Mutations in a minibinder against a head-tail adaptor protein

A tryptophan on a loop marked the binding site on the head-tail adaptor protein from the Terrabacteria group. The site also included a methionine-rich N-terminal stretch, arginines on strands, and a loop of glycines and serines. All structures and binding outcomes here were computed, and none came from an assay.

Target sequence: MLTSDEMEAMRAVQSAAMPDSCTVKRLTVTSDGAGGQTDSWDTSATVNCRLGRLGSSGEERIIADRLAAVTPVLVTLPAGTDVGPHDRIEVDSRTFEVVAVLATGVWETARRVVCVEVQ

Starting binder, 81 residues: SEEIKEMFEELREEVEDAKESKKKGEPPDLPELLFKVIDVAGDLLDAEENGSLDDLSDEEIDSLFEEIRQNFRDAAELASQ

Predicted starting complex, target first:
Amino acid sequence: MLTSDEMEAMRAVQSAAMPDSCTVKRLTVTSDGAGGQTDSWDTSATVNCRLGRLGSSGEERIIADRLAAVTPVLVTLPAGTDVGPHDRIEVDSRTFEVVAVLATGVWETARRVVCVEVQ
Amino acid sequence: SEEIKEMFEELREEVEDAKESKKKGEPPDLPELLFKVIDVAGDLLDAEENGSLDDLSDEEIDSLFEEIRQNFRDAAELASQ
């Protein structure tokens, strides 16, 4: 077992290692009252993040195998960040579309999402 | 079982590779290494909760948690040098 102090120390290290700032955007579709729809990309969160590469095993490998001709990016976000598939993450004028939110376990240290860059 | 074993072997190799890179004056990606240690710790807790460790003895499970502590200590020591 890990102690509460050990888990807290590990979470603090991970938080300190998120050097970038990002904006999570979510598509909101609203009825305009005339039978049409209005689409907007609304900010659901502004948080620190880290861009990385997918690992070679587990769920990340399965997702990477399905992404064919695109190189995926792993985005690590603070635990509990409100992010889901089809959301967009904007960092340093780059835009990424969330393809999958990786499963979290009994101890969520961070939220990790597999993304592809939108060109 | 075997997947967990491979995960720990890979983690140990990455920690050792980081030590070697530091000795050569090639700065390792220490934040990434620490993330991986923490990810493996979470995976071990999940495996314990979902019964994936049921084929292991209590001593083997304790050894896995101690290995996480050692890998974290090693990675943290590298970051402090």

The starting binder met the target mainly through its second and third helices. Each candidate was made from the current lead, initially this design, and compared with it.

The first candidate carried P31T, L45M and D62E. In helix 2, P31 grazed target A17 and R50, and L45 lay against target W107; D62 in helix 3 had no lasting contact. Computed binding went up sharply, and this became the current lead. M45 kept W107 and reached target M1, L2 and M7, suggesting that a longer, flexible side chain suited this hydrophobic patch. Binder D46 also gained a hydrogen bond to the W107 backbone, though no single mutation could be credited.

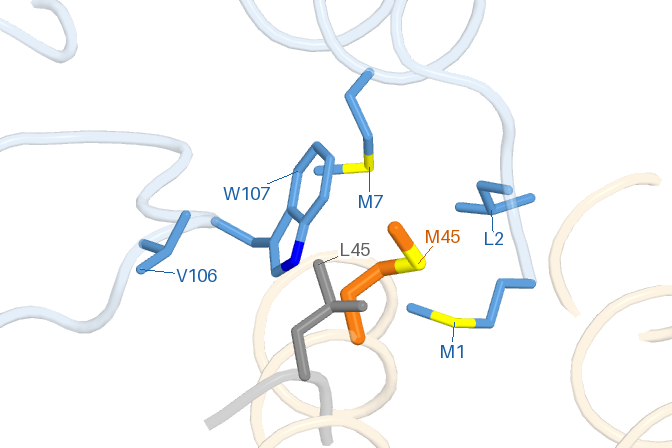
L45M beside target M1, L2, M7, V106 and W107, with the old side chain gray, the new one orange and target residues blue. Only one of the repeated predictions is pictured each time, with dashes for its possible hydrogen bonds; the text counts only contacts that most of the models share.

K36F replaced a helix 2 lysine that made no steady contact with the target. Predicted affinity was about the same, and the lead stayed. The phenylalanine found no partner either, which probably explained the indifference.

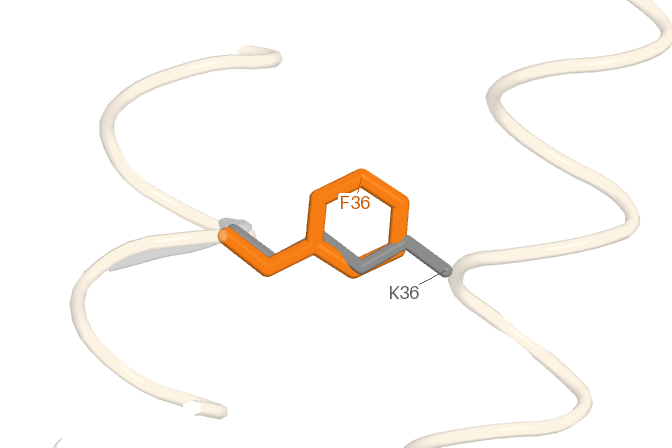
K36F, with no target residue near enough to draw.

The next candidate combined K36F with E3M in helix 1 and L30A in helix 2, all at positions without lasting target contacts. It gave a predicted gain and became the current lead. None of the new side chains engaged the target in this model, so the contacts did not explain the result.

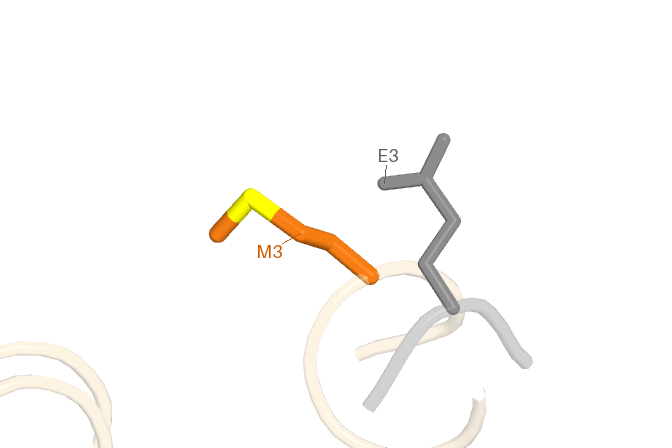
E3M, with the old binder overlaid on the new pose and no target residue in range.

M45I changed the methionine lying across target M1, L2, M7 and W107. Computed binding went down, and M45 was kept. Isoleucine reached only target V106 and W107, and binder D46 lost its hold on W107. The shorter, branched side chain apparently could not span the gap between that loop and the target's N-terminus.

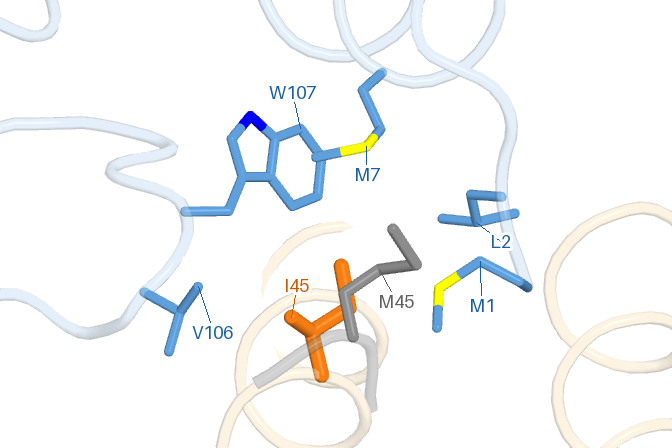
M45I with target M1, L2, M7, V106 and W107.

M45I was then combined with D46N and F72Y. Next to M45, D46 had hydrogen-bonded to the backbone of target V106 and W107, while F72 in helix 3 rested on target M10 and V13. The predicted loss was large. I45 retained only W107, N46 lost the W107 backbone bond, and Y72 lost V13. Loosening several contacts together probably compounded the cost of M45I.

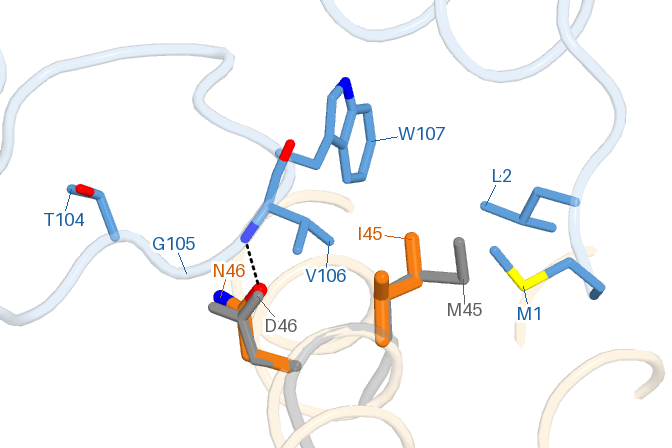
D46N and M45I with target M1, L2 and T104 to W107, the old binder overlaid on the new pose.

D39N removed the charge from a helix 2 aspartate that formed a salt bridge with target R112. Predicted affinity was higher, making this the current lead. N39 still lay against R112 and now hydrogen-bonded to target Q14, plausibly because an amide can donate as well as accept. Helix 1 also engaged: binder E6 paired with target R61, and binder E10 met target G55 and S56.

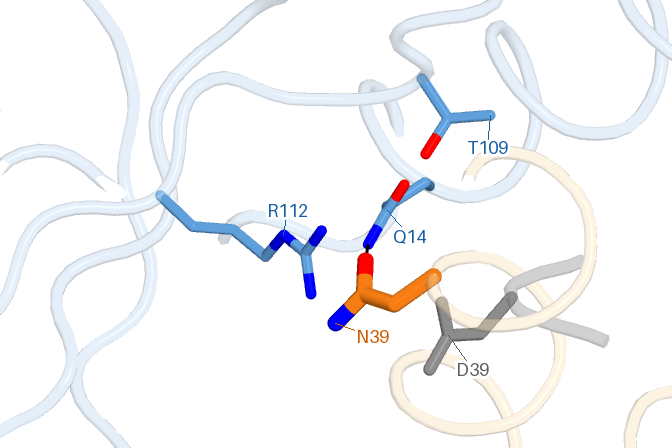
D39N with target Q14, T109 and R112.

M7D, S21A and E66D came together. Binder M7 in helix 1 had brushed target S57, while S21 and E66 had no steady partners. Computed binding went down. D7 touched S57 and bonded to the backbone of target G58, but binder E10 lost its backbone bonds to target S56 and S57, seemingly a poor exchange.

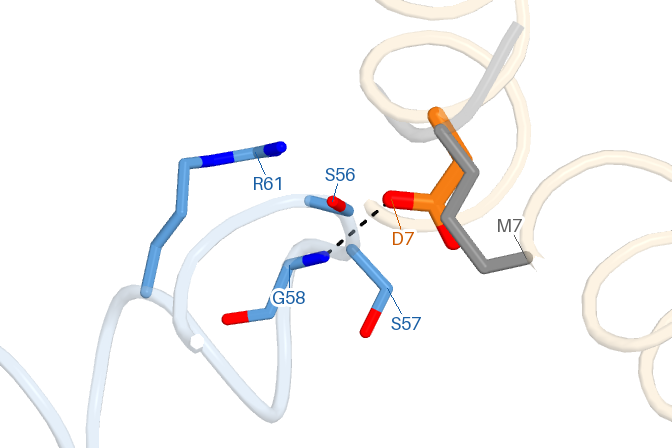
M7D with target S56, S57, G58 and R61.

M7D was also tried alone, replacing the same light touch on target S57. This too was a predicted loss. The aspartate made no lasting contact, and binder E10 again lost its backbone bonds. A second negative charge one helical turn away may have displaced the glutamate.

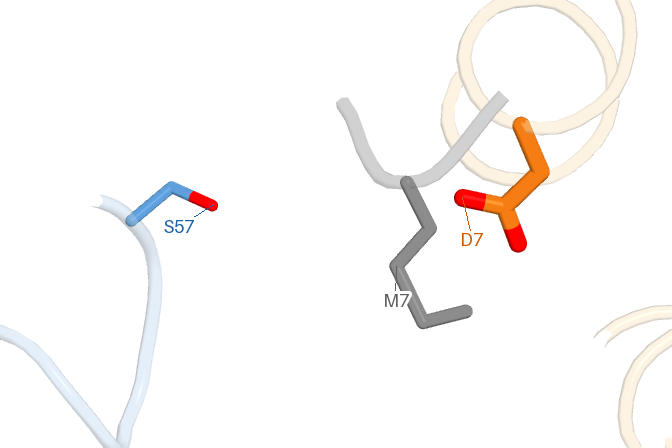
M7D beside target S57.

E10T altered that glutamate, which lay along target G55 to S57 and hydrogen-bonded to the backbone and side chains of both serines. Predicted affinity was lower. Threonine only skimmed S57, and was probably too short to stand in for a carboxylate reaching into the loop.

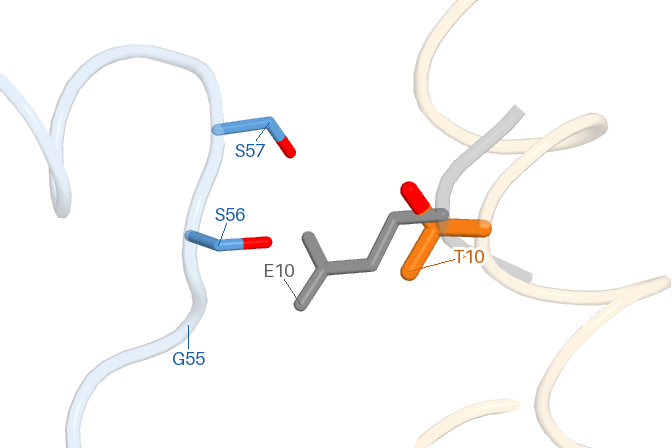
E10T with target G55, S56 and S57.

Another candidate carried E10N, D46W and F65N. E10 had held the serine loop, D46 the backbone of target G105 to W107, and F65 in helix 3 had covered target M1 and L2. Computed binding went down steeply. N10 lost the loop, W46 touched G105 without the hydrogen bonds, and N65 touched M1 and bonded to the L2 backbone. That new bond presumably could not offset disruption on all three helices.

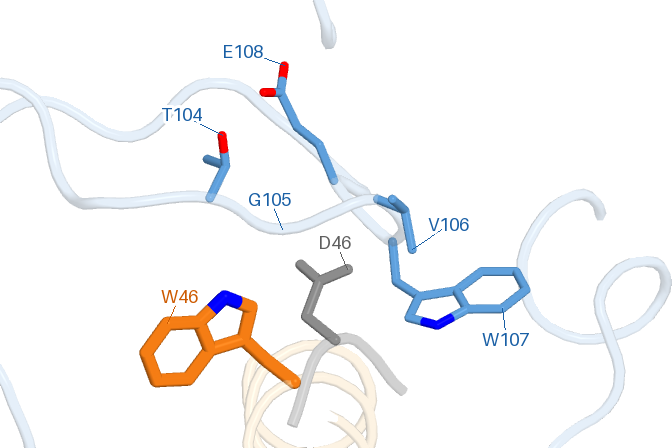
D46W with target T104 to E108.

D46W appeared again with M3Q and E62L. Besides the backbone bonds of D46, the lead had M3 against target G58 and E62 just reaching target M1. The result was a predicted loss. W46 lay on target G105 and V106, Q3 grazed target G58 and E59, and L62 had no steady contact. Tryptophan cannot accept hydrogen bonds as aspartate does, a likely cause, though not an isolated one.

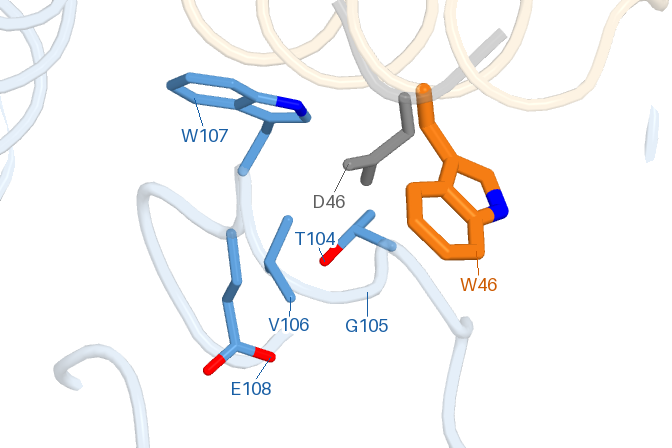
D46W beside target T104, G105, V106, W107 and E108.

M3N put a small polar residue in place of the methionine resting on target G58. Computed binding was essentially unchanged, and the lead kept M3. Asparagine hardly reached G58, suggesting that this contact contributed little.

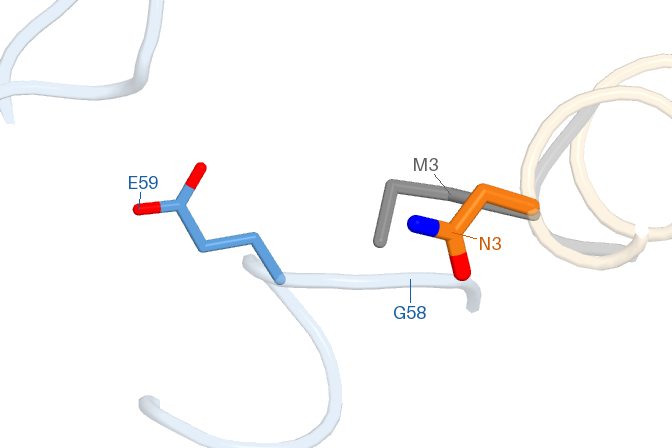
M3N with target G58 and E59.

E10I, D43E and E48A were made together. E10 had bonded to the serine loop, while in helix 2 D43 paired with target R112 and E48 touched target M1. Predicted affinity came out lower. I10 only brushed target S57, E43 lost the salt bridge despite keeping its charge, and A48 still met M1. Either loss of polar contacts could have been responsible.

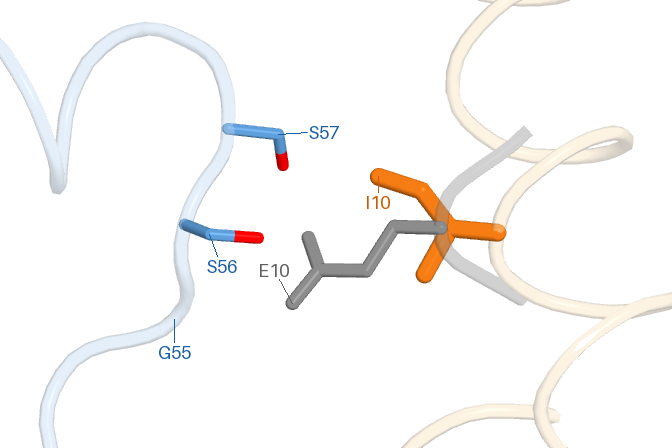
E10I with target G55, S56 and S57.

F35Y added a hydroxyl to the helix 2 ring seated among target Q14, A17, M18, R50 and T76. Computed binding went down. Tyrosine kept only A17 and R50, and binder D29, T31 and E32 lost contacts with R50. The pocket seemed to lack room for a polar tip on the ring.

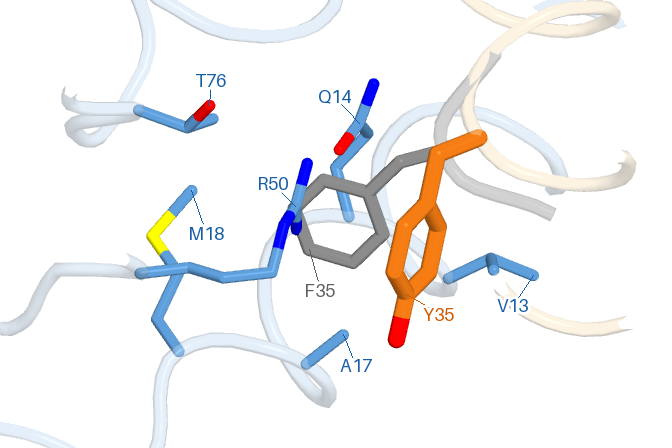
F35Y with target V13, Q14, A17, M18, R50 and T76.

F35M placed a flexible chain in the same pocket, and it also brought a predicted loss. Methionine met target Q14, A17 and R50 but missed M18 and T76, and the same neighboring contacts with R50 disappeared. Hydrophobicity alone appeared insufficient without the shape of phenylalanine.

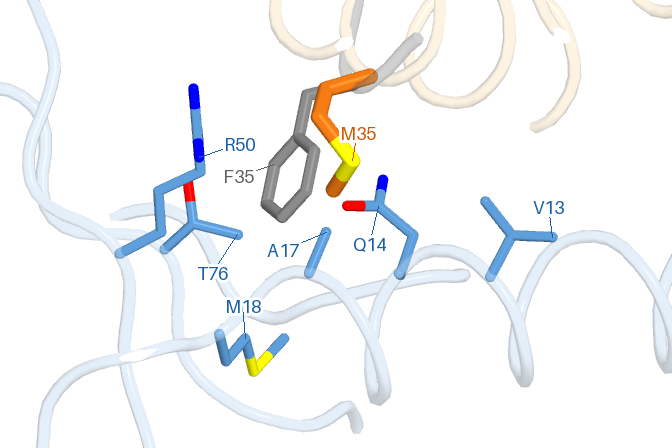
F35M among target V13, Q14, A17, M18, R50 and T76.

E10N was next joined by R69M and F72L. E10 had held the serine loop; R69 in helix 3 had bonded to the target M1 backbone, touched L2 and paired with target E6; F72 had covered target M10 and V13. Predicted affinity was far lower. N10 grazed the serines, M69 kept only L2, and L72 scarcely reached M10. Lost charge and reduced bulk probably both contributed.

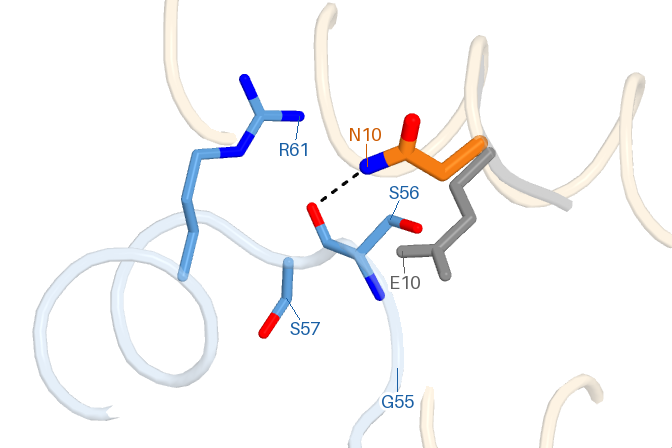
E10N with target G55, S56, S57 and R61.

E10L exchanged the glutamate bonded to target S56 and S57 for a hydrophobic residue. Computed binding went down. Leucine lay against S57 without hydrogen bonds, and binder E32 lost its salt bridge to target R53. Like the other substitutions here, this suggested that the loop favored a long hydrogen-bond acceptor.

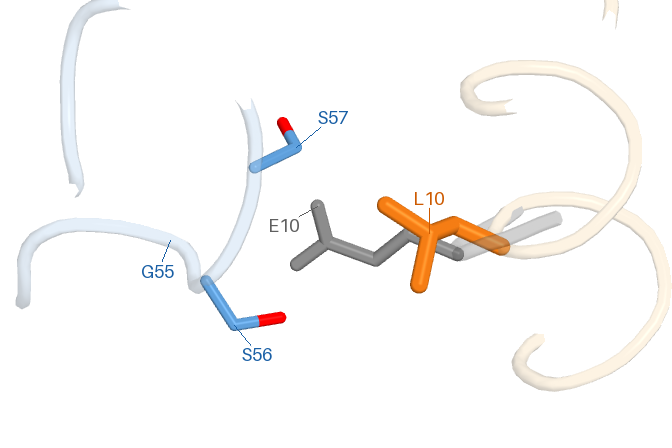
E10L with target G55, S56 and S57.

F35Y, D46T and E48F changed the ring in the pocket by target R50, the aspartate on the target's tryptophan loop and the glutamate against target M1. A predicted loss followed. Y35 touched target V13, A17 and R50 but lost Q14, M18 and T76; T46 only skimmed target T104 and W107; F48 stayed on M1. F35Y had been costly alone, and the missing backbone bonds may also have mattered.

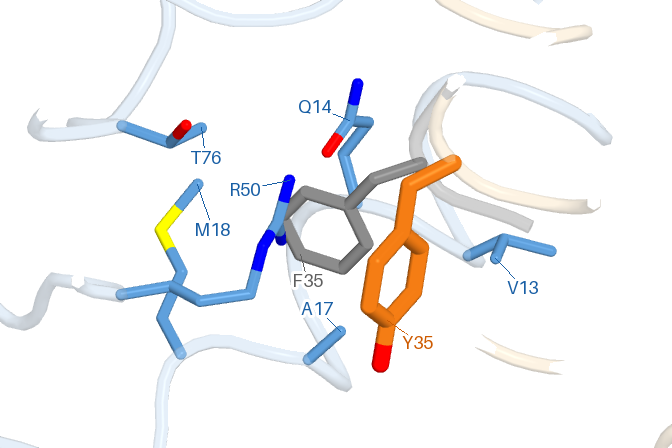
F35Y beside target V13, Q14, A17, M18, R50 and T76.

The best design overall was the D39N candidate, which also carried E3M, L30A, P31T, K36F, L45M and D62E. Its predicted affinity was far higher than that of the start, and its interface was modelled with confidence.

Final sequence: SEMIKEMFEELREEVEDAKESKKKGEPPDATELLFFVINVAGDLMDAEENGSLDDLSDEEIESLFEEIRQNFRDAAELASQ

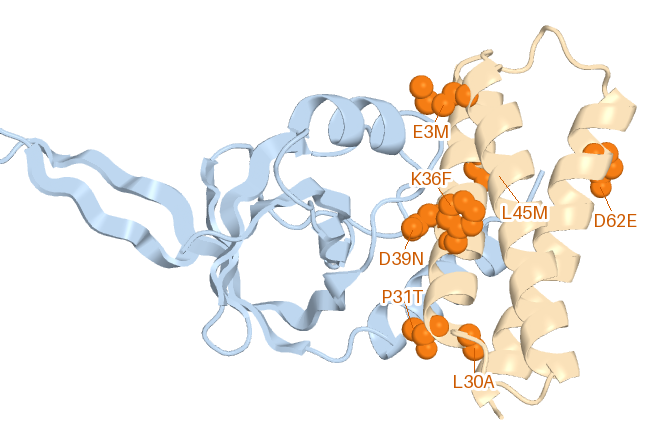
The final complex, with the target pale blue, the binder pale orange and side chains that differ from the start as orange spheres.

The predictions favored an interface centered on binder helix 2: phenylalanine at 35 for the pocket by target M18 and T76, methionine at 45 to span target W107 and the N-terminus, and asparagine over aspartate at 39, beside target Q14. On helix 1 they favored glutamate at 10 for the serine loop. Combined mutations gave less direct support for binder D46 against the tryptophan loop's backbone, D43 against target R112, and F65, R69 and F72 along the target's N-terminal stretch. Binder positions 3 and 36 tolerated the single changes tried. The predictions disfavored tyrosine or methionine at 35, isoleucine at 45, aspartate at 7, and shorter or hydrophobic residues at 10.